# Fitting a Minibinder to a Grass Hydrolase

Let's begin with a phenylalanine, whose ring lies where the binder's helix gives way to a loop. It belongs to our target, an AB hydrolase-1 domain-containing protein from the grass family, Poaceae. Every structure and binding effect we discuss is a computed estimate, awaiting confirmation by experiment.

Here is the target: FQVELVILVGHGSGGLSLIHAMHQFVDRIRQAIFVAATMLPFGLQTDEDKKDGLPTLPENEINLIFGTGADDPPTTAVLRPEFQRERLSQQSPEEESVLASMLMRPWPVTAISTASFEGDDERLNRIKRVFIKTERDHMLNPQQQDSMIKKWPPSEVLEIDTDHSPFFSAPEQLFNLIVKSL

And here is the starting 68-residue minibinder: MRFASPNPYVDLGLLELDADGNAVVRAVVRDLKDDPDFQRRFYRAMRDLALIHAAREGGLSPAFVIED

This is the structural model for those sequences.
Amino acid sequence: FQVELVILVGHGSGGLSLIHAMHQFVDRIRQAIFVAATMLPFGLQTDEDKKDGLPTLPENEINLIFGTGADDPPTTAVLRPEFQRERLSQQSPEEESVLASMLMRPWPVTAISTASFEGDDERLNRIKRVFIKTERDHMLNPQQQDSMIKKWPPSEVLEIDTDHSPFFSAPEQLFNLIVKSL
Amino acid sequence: MRFASPNPYVDLGLLELDADGNAVVRAVVRDLKDDPDFQRRFYRAMRDLALIHAAREGGLSPAFVIED
């Protein structure tokens, strides 16, 4: 009896979900595809990890929400509406930018920024990793993506000349790159 | 799980609800490579996952699974 393997695809902070799944289910995953995603083998453990793996946005573009009180760390962050398209989807059709802005809940900044995993990166290296790099990304900029790629090189790096949101801005190119990497 | 009403931005082509009510994509490698019509439905599924993630979790950080 052979267990069916899967291919995981993750985007942005969803890369942390991929890393988590890779630690938990290493023998069930054939390939992990990181699309402009946080690709750090132990998540966000160090200040260097956070510099590489989290958006660094100006204070004037973000509202912090202190959902457990002013004396606790912020629970969530909201990119102010006038900056959302510029950061997330500046090359995407306006319709998708507007829809995303209307639907978007506050980003769980503390939960994401404290996501860390323990384990052995040697086991993780058994999984084929592919990174699809977004060249005009204003959220997880190309330098941050390059730093993660350099520190933990994947099997393949593919490039797409888009904003942070290739599923809006260039869905056909994104699909073709995913298929190419299989 | 069920949405309280149909989400007008969710295309049910490749999107399904699992037993826990999570949106998932049902795609296999063979269909991605061998069925050109599948390509357009896959684009829509990726877009819809990003919008669902924004509405549930915040951010545009879709993640999905392709079966070998």

That ring is target Phe168. The binder's helix lies across it and nearby Glu96, Leu103 and Phe175, while the binder's last strand pairs with the target strand carrying Ile7 and Val9. At each step we edit the binder and compare the result with the current lead, the best design so far.

## Step 1

Tyr9→Phe + Arg47→His + Glu67→Gly raises a flag: a large predicted loss of affinity. No reliable pose emerges. In the starting binder, Tyr9 has no steady contact, Glu67 sits near the like-charged target Glu4, and helix residue Arg47 rests on target Phe168 and forms a salt bridge with Glu96. Histidine, shorter and mostly neutral, probably cannot keep that bridge, though the edits aren't separated.

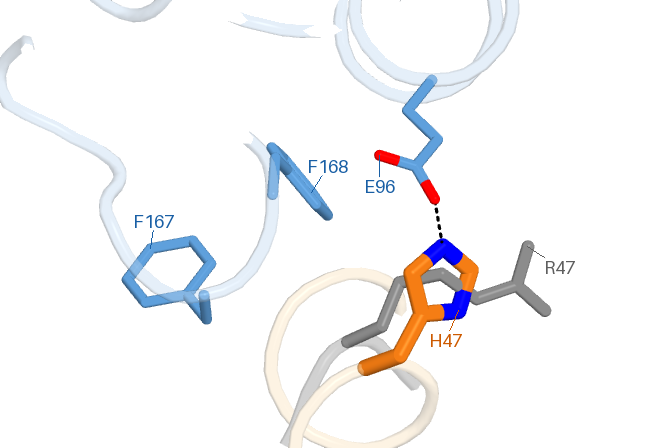
Binder Arg47→His near target Glu96, Phe167 and Phe168, with the old side chain gray, the new one orange and target residues blue. These views use one predicted model apiece and draw its polar contacts as dashes; the discussion ignores those that don't recur across predictions.

## Step 2

For Leu17→Phe + Tyr43→Thr, the computed verdict is improved binding, and this becomes the current lead. In the binder's helix, Tyr43 touched target Pro171, Glu172 and Phe175; the smaller threonine touches only Pro171. Strand position 17 has no steady contact either way. Binder Ala55 gains a backbone hydrogen bond to target Arg105, so the helix may settle differently, but the contacts don't tell us which edit helps.

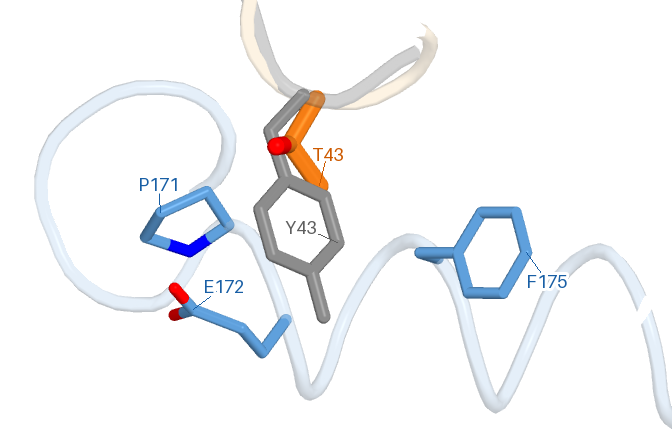
Binder Tyr43→Thr beside target Pro171, Glu172 and Phe175.

## Step 3

It would seem that Gln39→Phe + Arg47→His leaves predicted affinity far lower. The model cannot place this binder with confidence. Helix residue Gln39 lay against target Phe175, where another ring might seem welcome. But we again remove the arginine that pairs with target Glu96, a plausible common cause.

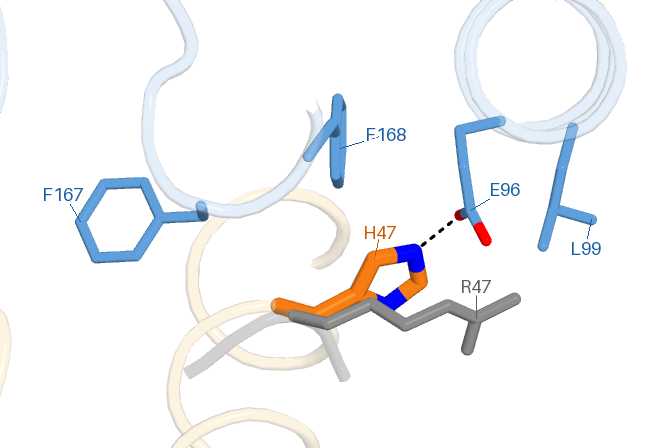
Binder Arg47→His among target Glu96, Leu99, Phe167 and Phe168.

## Step 4

Set Ala50→Glu + Ile66→Val + Asp68→Ser against the current lead, and its modelled binding is greatly inferior. The pose becomes uncertain. Binder Ala50 sat against target Phe167, an awkward place for a charge. Valine offers less bulk than Ile66 did to target Ile7 and Val9, and serine cannot replace the terminal salt bridge to target Arg30. Any of these could matter.

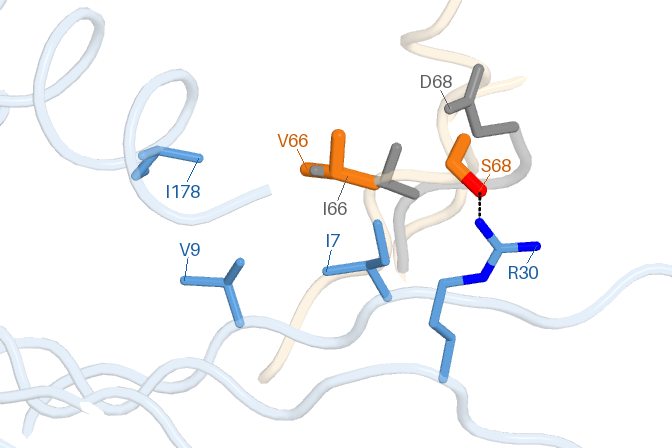
Binder Ile66→Val + Asp68→Ser, with target Ile7, Val9, Arg30 and Ile178.

## Step 5

Built from the current lead, Met46→Phe + Leu60→Ile + Ile66→Leu is predicted to be much the weaker binder. We get no trustworthy pose. Binder Met46 touched target Leu174, loop residue Leu60 nestled against target Leu88, Met104 and Phe168, and Ile66 sat in the paired strand. All stay hydrophobic, so shape may be what counts.

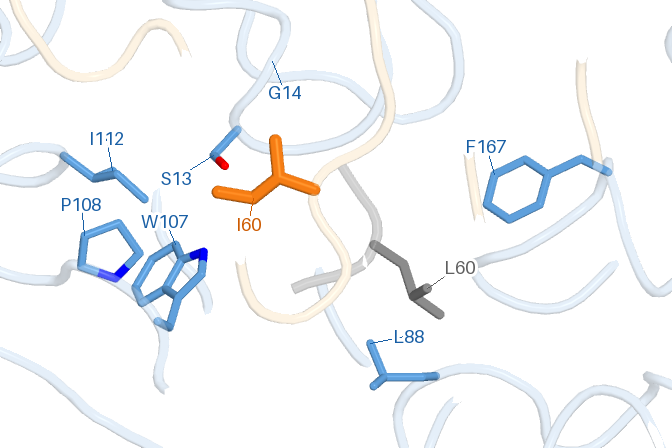
Binder Leu60→Ile, with target residues including Leu88, Trp107 and Phe167.

## Step 6

The flag on Leu51→Met + Ile66→Pro is a steep drop in expected affinity. No convincing complex forms. Methionine could plausibly follow binder Leu51 into the patch of target Leu99, Ala100, Leu103 and Phe168. Proline is the likelier culprit: it lacks a backbone NH, and Ile66 was hydrogen-bonded through its backbone to target Ile7.

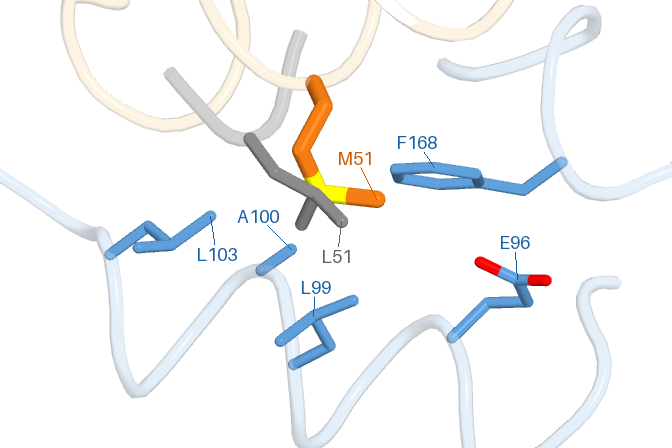
Binder Leu51→Met facing target Glu96, Leu99, Ala100, Leu103 and Phe168.

## Step 7

With Gln39→Glu + Leu51→Glu + Gly59→Leu, the verdict is sharply worsened binding in the model. Its placement is unresolved. We have put acids where the binder met target Phe175 and the greasy Leu99 patch, the latter beside target Glu96. Loop residue Gly59, which only grazed target Met104, Arg105 and Trp107, also loses flexibility. Burying charge is a likely cost.

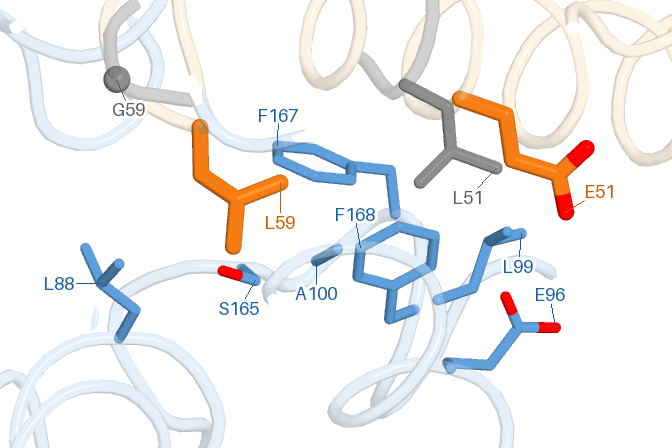
Binder Leu51→Glu + Gly59→Leu, with target residues including Leu88, Glu96, Leu99 and Phe168.

## Step 8

Lys33→Met + Gln39→Val + Asp68→Tyr appears to leave computed affinity far lower. Here we do have a pose. Binder Met33 still touches target Val179, and Val39 still touches target Phe175. Tyr68, however, merely leans on target Arg30, where aspartate made a salt bridge. That lost charge pair is the most visible suspect.

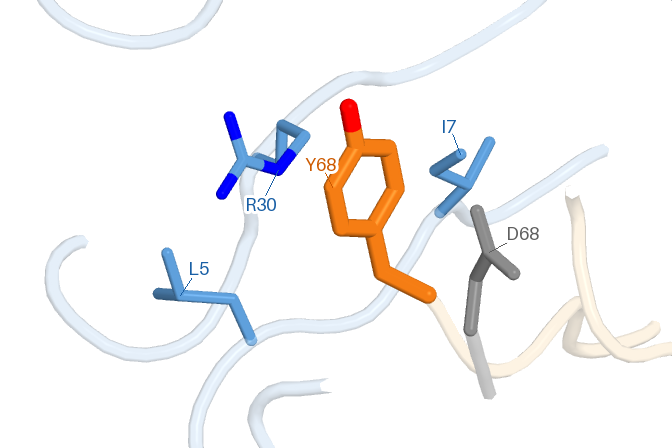
Binder Asp68→Tyr near target Leu5, Ile7 and Arg30.

## Step 9

Compare Lys33→Arg + Arg47→His + Arg56→Glu with the current lead, and predicted binding is far inferior. There is no dependable pose. Binder position 33, by target Val179, keeps its charge, while position 56, which brushed target Arg105, reverses it. Histidine at 47 now accompanies the same result with different partners, strengthening our suspicion about the Glu96 bridge.

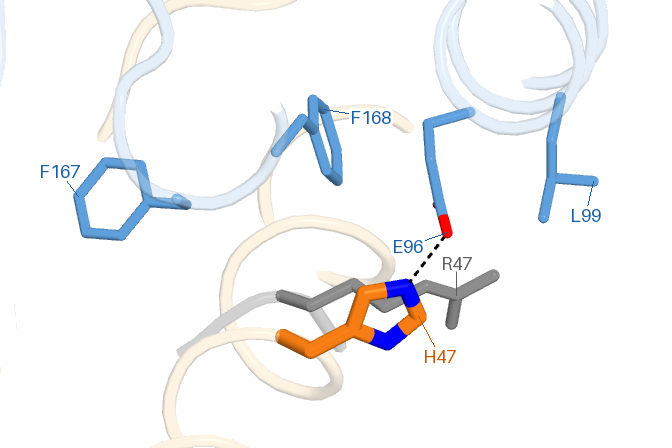
Binder Arg47→His, with target Glu96, Leu99, Phe167 and Phe168.

## Step 10

Made from the current lead, Val29→Ile + Arg30→Asn + Glu67→Ile is the weaker binder in prediction. Strand residue 29 moves from target Leu182 to Ile7, and Ile67 only skims the target strand. Replacing binder Arg30 removes a repulsion with the target's own Arg30, which ought to help. Elsewhere, though, binder Ala55 loses its hydrogen bond to target Arg105 and Lys33 leaves target Val179, perhaps outweighing that relief.

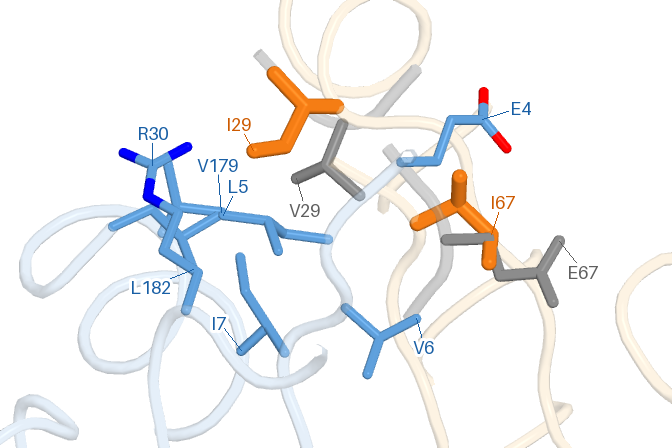
Binder Val29→Ile + Glu67→Ile, with target residues including Glu4, Val6, Ile7 and Leu182.

## Step 11

We flag Ala63→Arg + Ile66→Asn + Glu67→Asn for a large modelled loss of affinity. The binder finds no secure position. All these edits fall in its pairing strand. Ala63 lay close to target Gly10 and Gly14, where arginine may not fit, and polar asparagine is a poor substitute for Ile66 against target Ile7 and Val9.

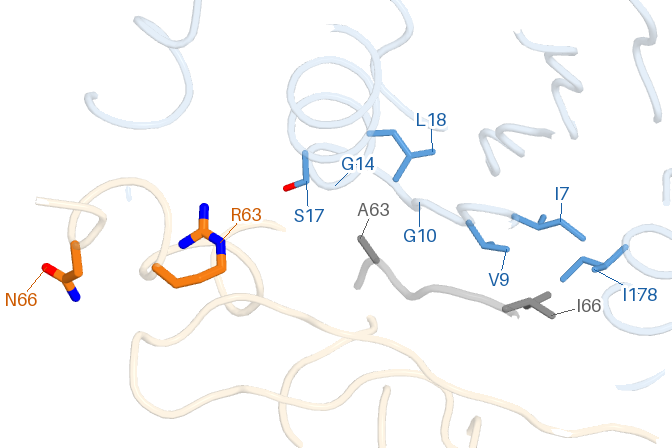
Binder Ile66→Asn + Ala63→Arg, laid onto the earlier design's pose, near target Ile7, Val9, Gly10 and Gly14.

## Step 12

The verdict on Leu51→Phe + Phe64→Tyr + Glu67→Arg is greatly improved predicted binding, and it becomes the current lead. Binder Phe51 keeps leucine's hydrophobic partners and also reaches target Glu96. Tyr64 preserves the pairing with target Val9. Arg67 lies against target Val6 and forms a salt bridge with Glu4, turning an acid into a complementary charge. Binder Phe17, carried from step 2, now meets target Ser17 and His20. We can't divide the credit.

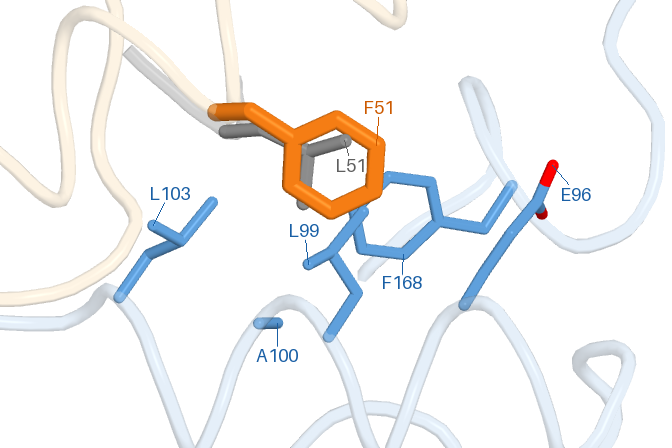
Binder Leu51→Phe against target Glu96, Leu99, Ala100, Leu103 and Phe168.

## Step 13

Asn7→Ser + Gln39→Lys + Tyr64→Phe seems to leave expected affinity much lower. Binder loop position 7 stays out of steady contact, Phe64 still pairs with target Val9, and Lys39 even adds a hydrogen bond to target Asn176. But the pose shifts, and binder Leu15 and Phe17 lose their hold around target Ser17. That shift may cost more than the new bond returns.

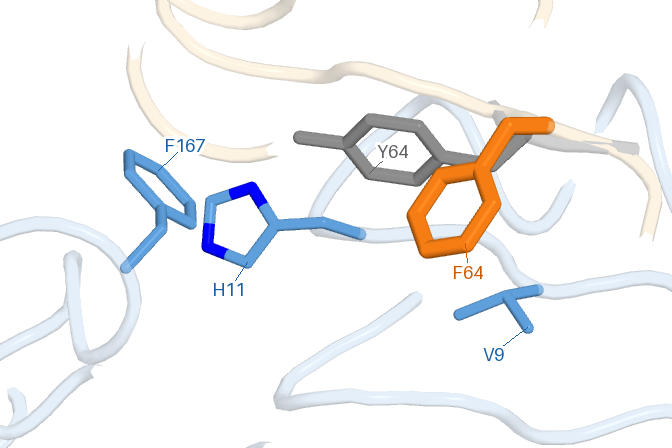
Binder Tyr64→Phe beside target Val9, His11 and Phe167.

## Step 14

Against the current lead, Phe3→Gln + Arg47→Leu + Leu60→Arg shows far inferior computed binding. The model offers no firm pose. Binder Phe3 had no steady contact. The other edits swap chemistries: leucine cannot pair with target Glu96, and arginine brings charge to where Leu60 met target Phe167 and Phe168. Both look unfavorable.

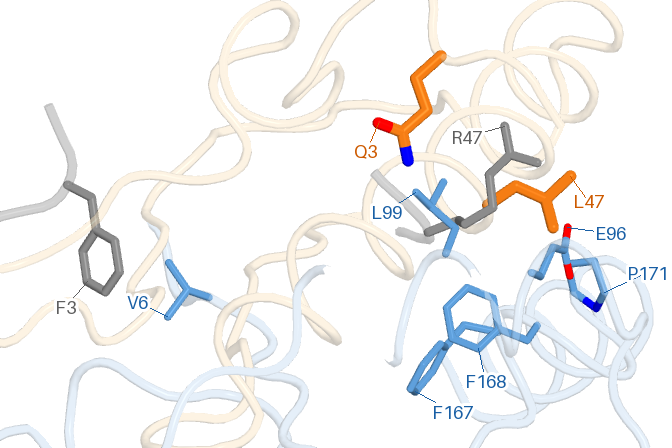
Binder Arg47→Leu + Phe3→Gln, with target residues including Val6, Glu96, Phe168 and Pro171.

## Step 15

Built on the current lead, Ser5→Gly + Asn7→Ser + Asp31→Leu is predicted to be the stronger binder, and we carry it forward. None of these loop and strand positions steadily touches the target, before or after. Binder Arg2 newly reaches target Val179, perhaps because glycine loosens the N-terminal loop, but the contacts explain little.

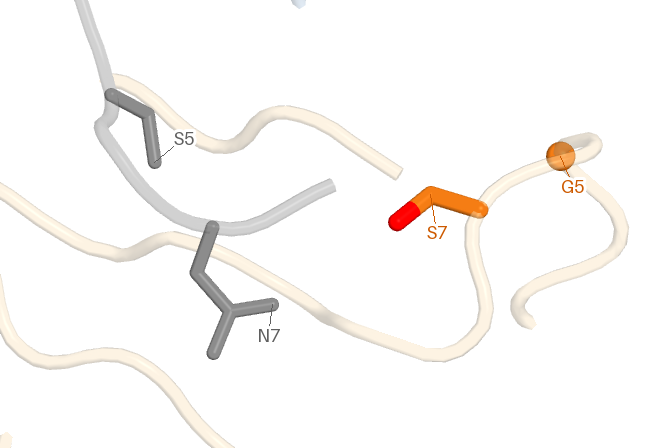
Binder Asn7→Ser + Ser5→Gly, with the old binder laid onto the new pose and no target residue close enough to draw.

## Step 16

Arg47→Ile + Val65→Leu is flagged for a large fall in predicted affinity. No credible pose is found. Binder Val65 fitted against target Val6 and Leu8, and leucine is both bulkier and less inclined to form strands. Isoleucine at 47, like leucine before it, offers target Glu96 no charge.

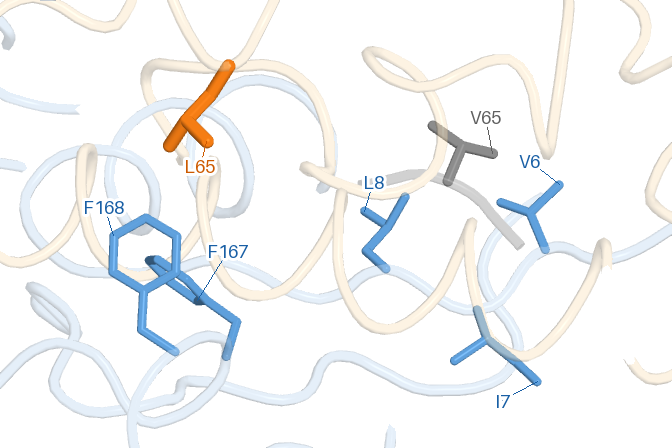
Binder Val65→Leu, laid onto the earlier design's pose, with target residues including Val6, Ile7 and Leu8.

## Step 17

For Phe51→Leu + Ala54→Ser + Ala63→Ser, the modelled verdict is roughly steady binding, so the current lead stays. Binder Leu51 gives up target Glu96 but keeps the hydrophobic patch. Ser54 retains alanine's contacts with target Met104 and Arg105, and Ser63 hydrogen-bonds to the backbone of target Gly14. Either the ring at 51 is dispensable or the serines compensate.

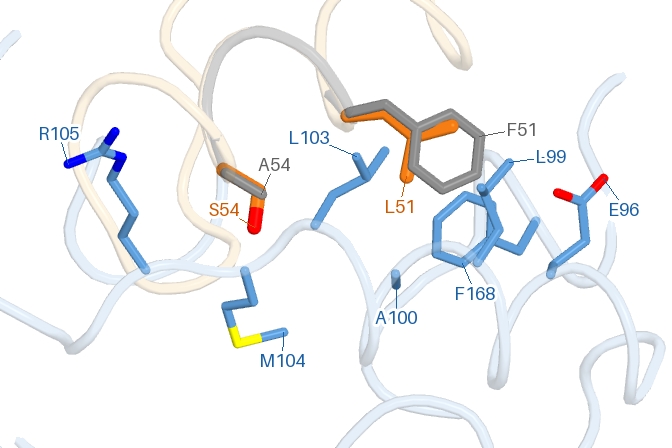
Binder Phe51→Leu + Ala54→Ser, with target residues including Glu96, Leu103, Met104, Arg105 and Phe168.

## What this target wants

Our best design comes from step 15 and carries the edits of steps 2, 12 and 15. It has a confidently modelled interface and is predicted to bind far better than the start.

Its sequence is: MRFAGPSPYVDLGLLEFDADGNAVVRAVVRLLKDDPDFQRRFTRAMRDLAFIHAAREGGLSPAYVIRD

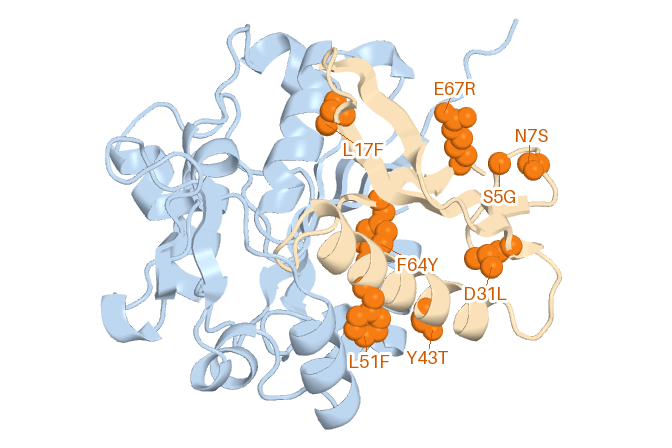
The whole final complex, with the target pale blue, the binder pale orange and side chains that differ from the start as orange spheres.

Along the binder's helix, the predictions favor arginine at 47, bridging target Glu96 beside Phe168. Every variant replacing it loses its pose, although each has other edits too. They favor leucine or phenylalanine at 51 for the Leu99 and Leu103 patch, small residues at 50 and 54, and Gln39 and Thr43 by target Phe175. In the following loop, Leu60 covers target Phe167 and Phe168.

Along the pairing strand, they favor a small residue at 63, then Tyr64, Val65 and Ile66 against target residues 6 to 9, and Asp68 opposite target Arg30. Arg67 belongs to the favored set, though its bridge to target Glu4 does not persist in the final model.

They argue against charges on the hydrophobic patches, proline in the paired strand and giving up the salt bridges at 47 and 68. Even gentle swaps at 60, 65 and 66 deserve caution. Since the edits always come in groups, these preferences remain inferences to test one at a time.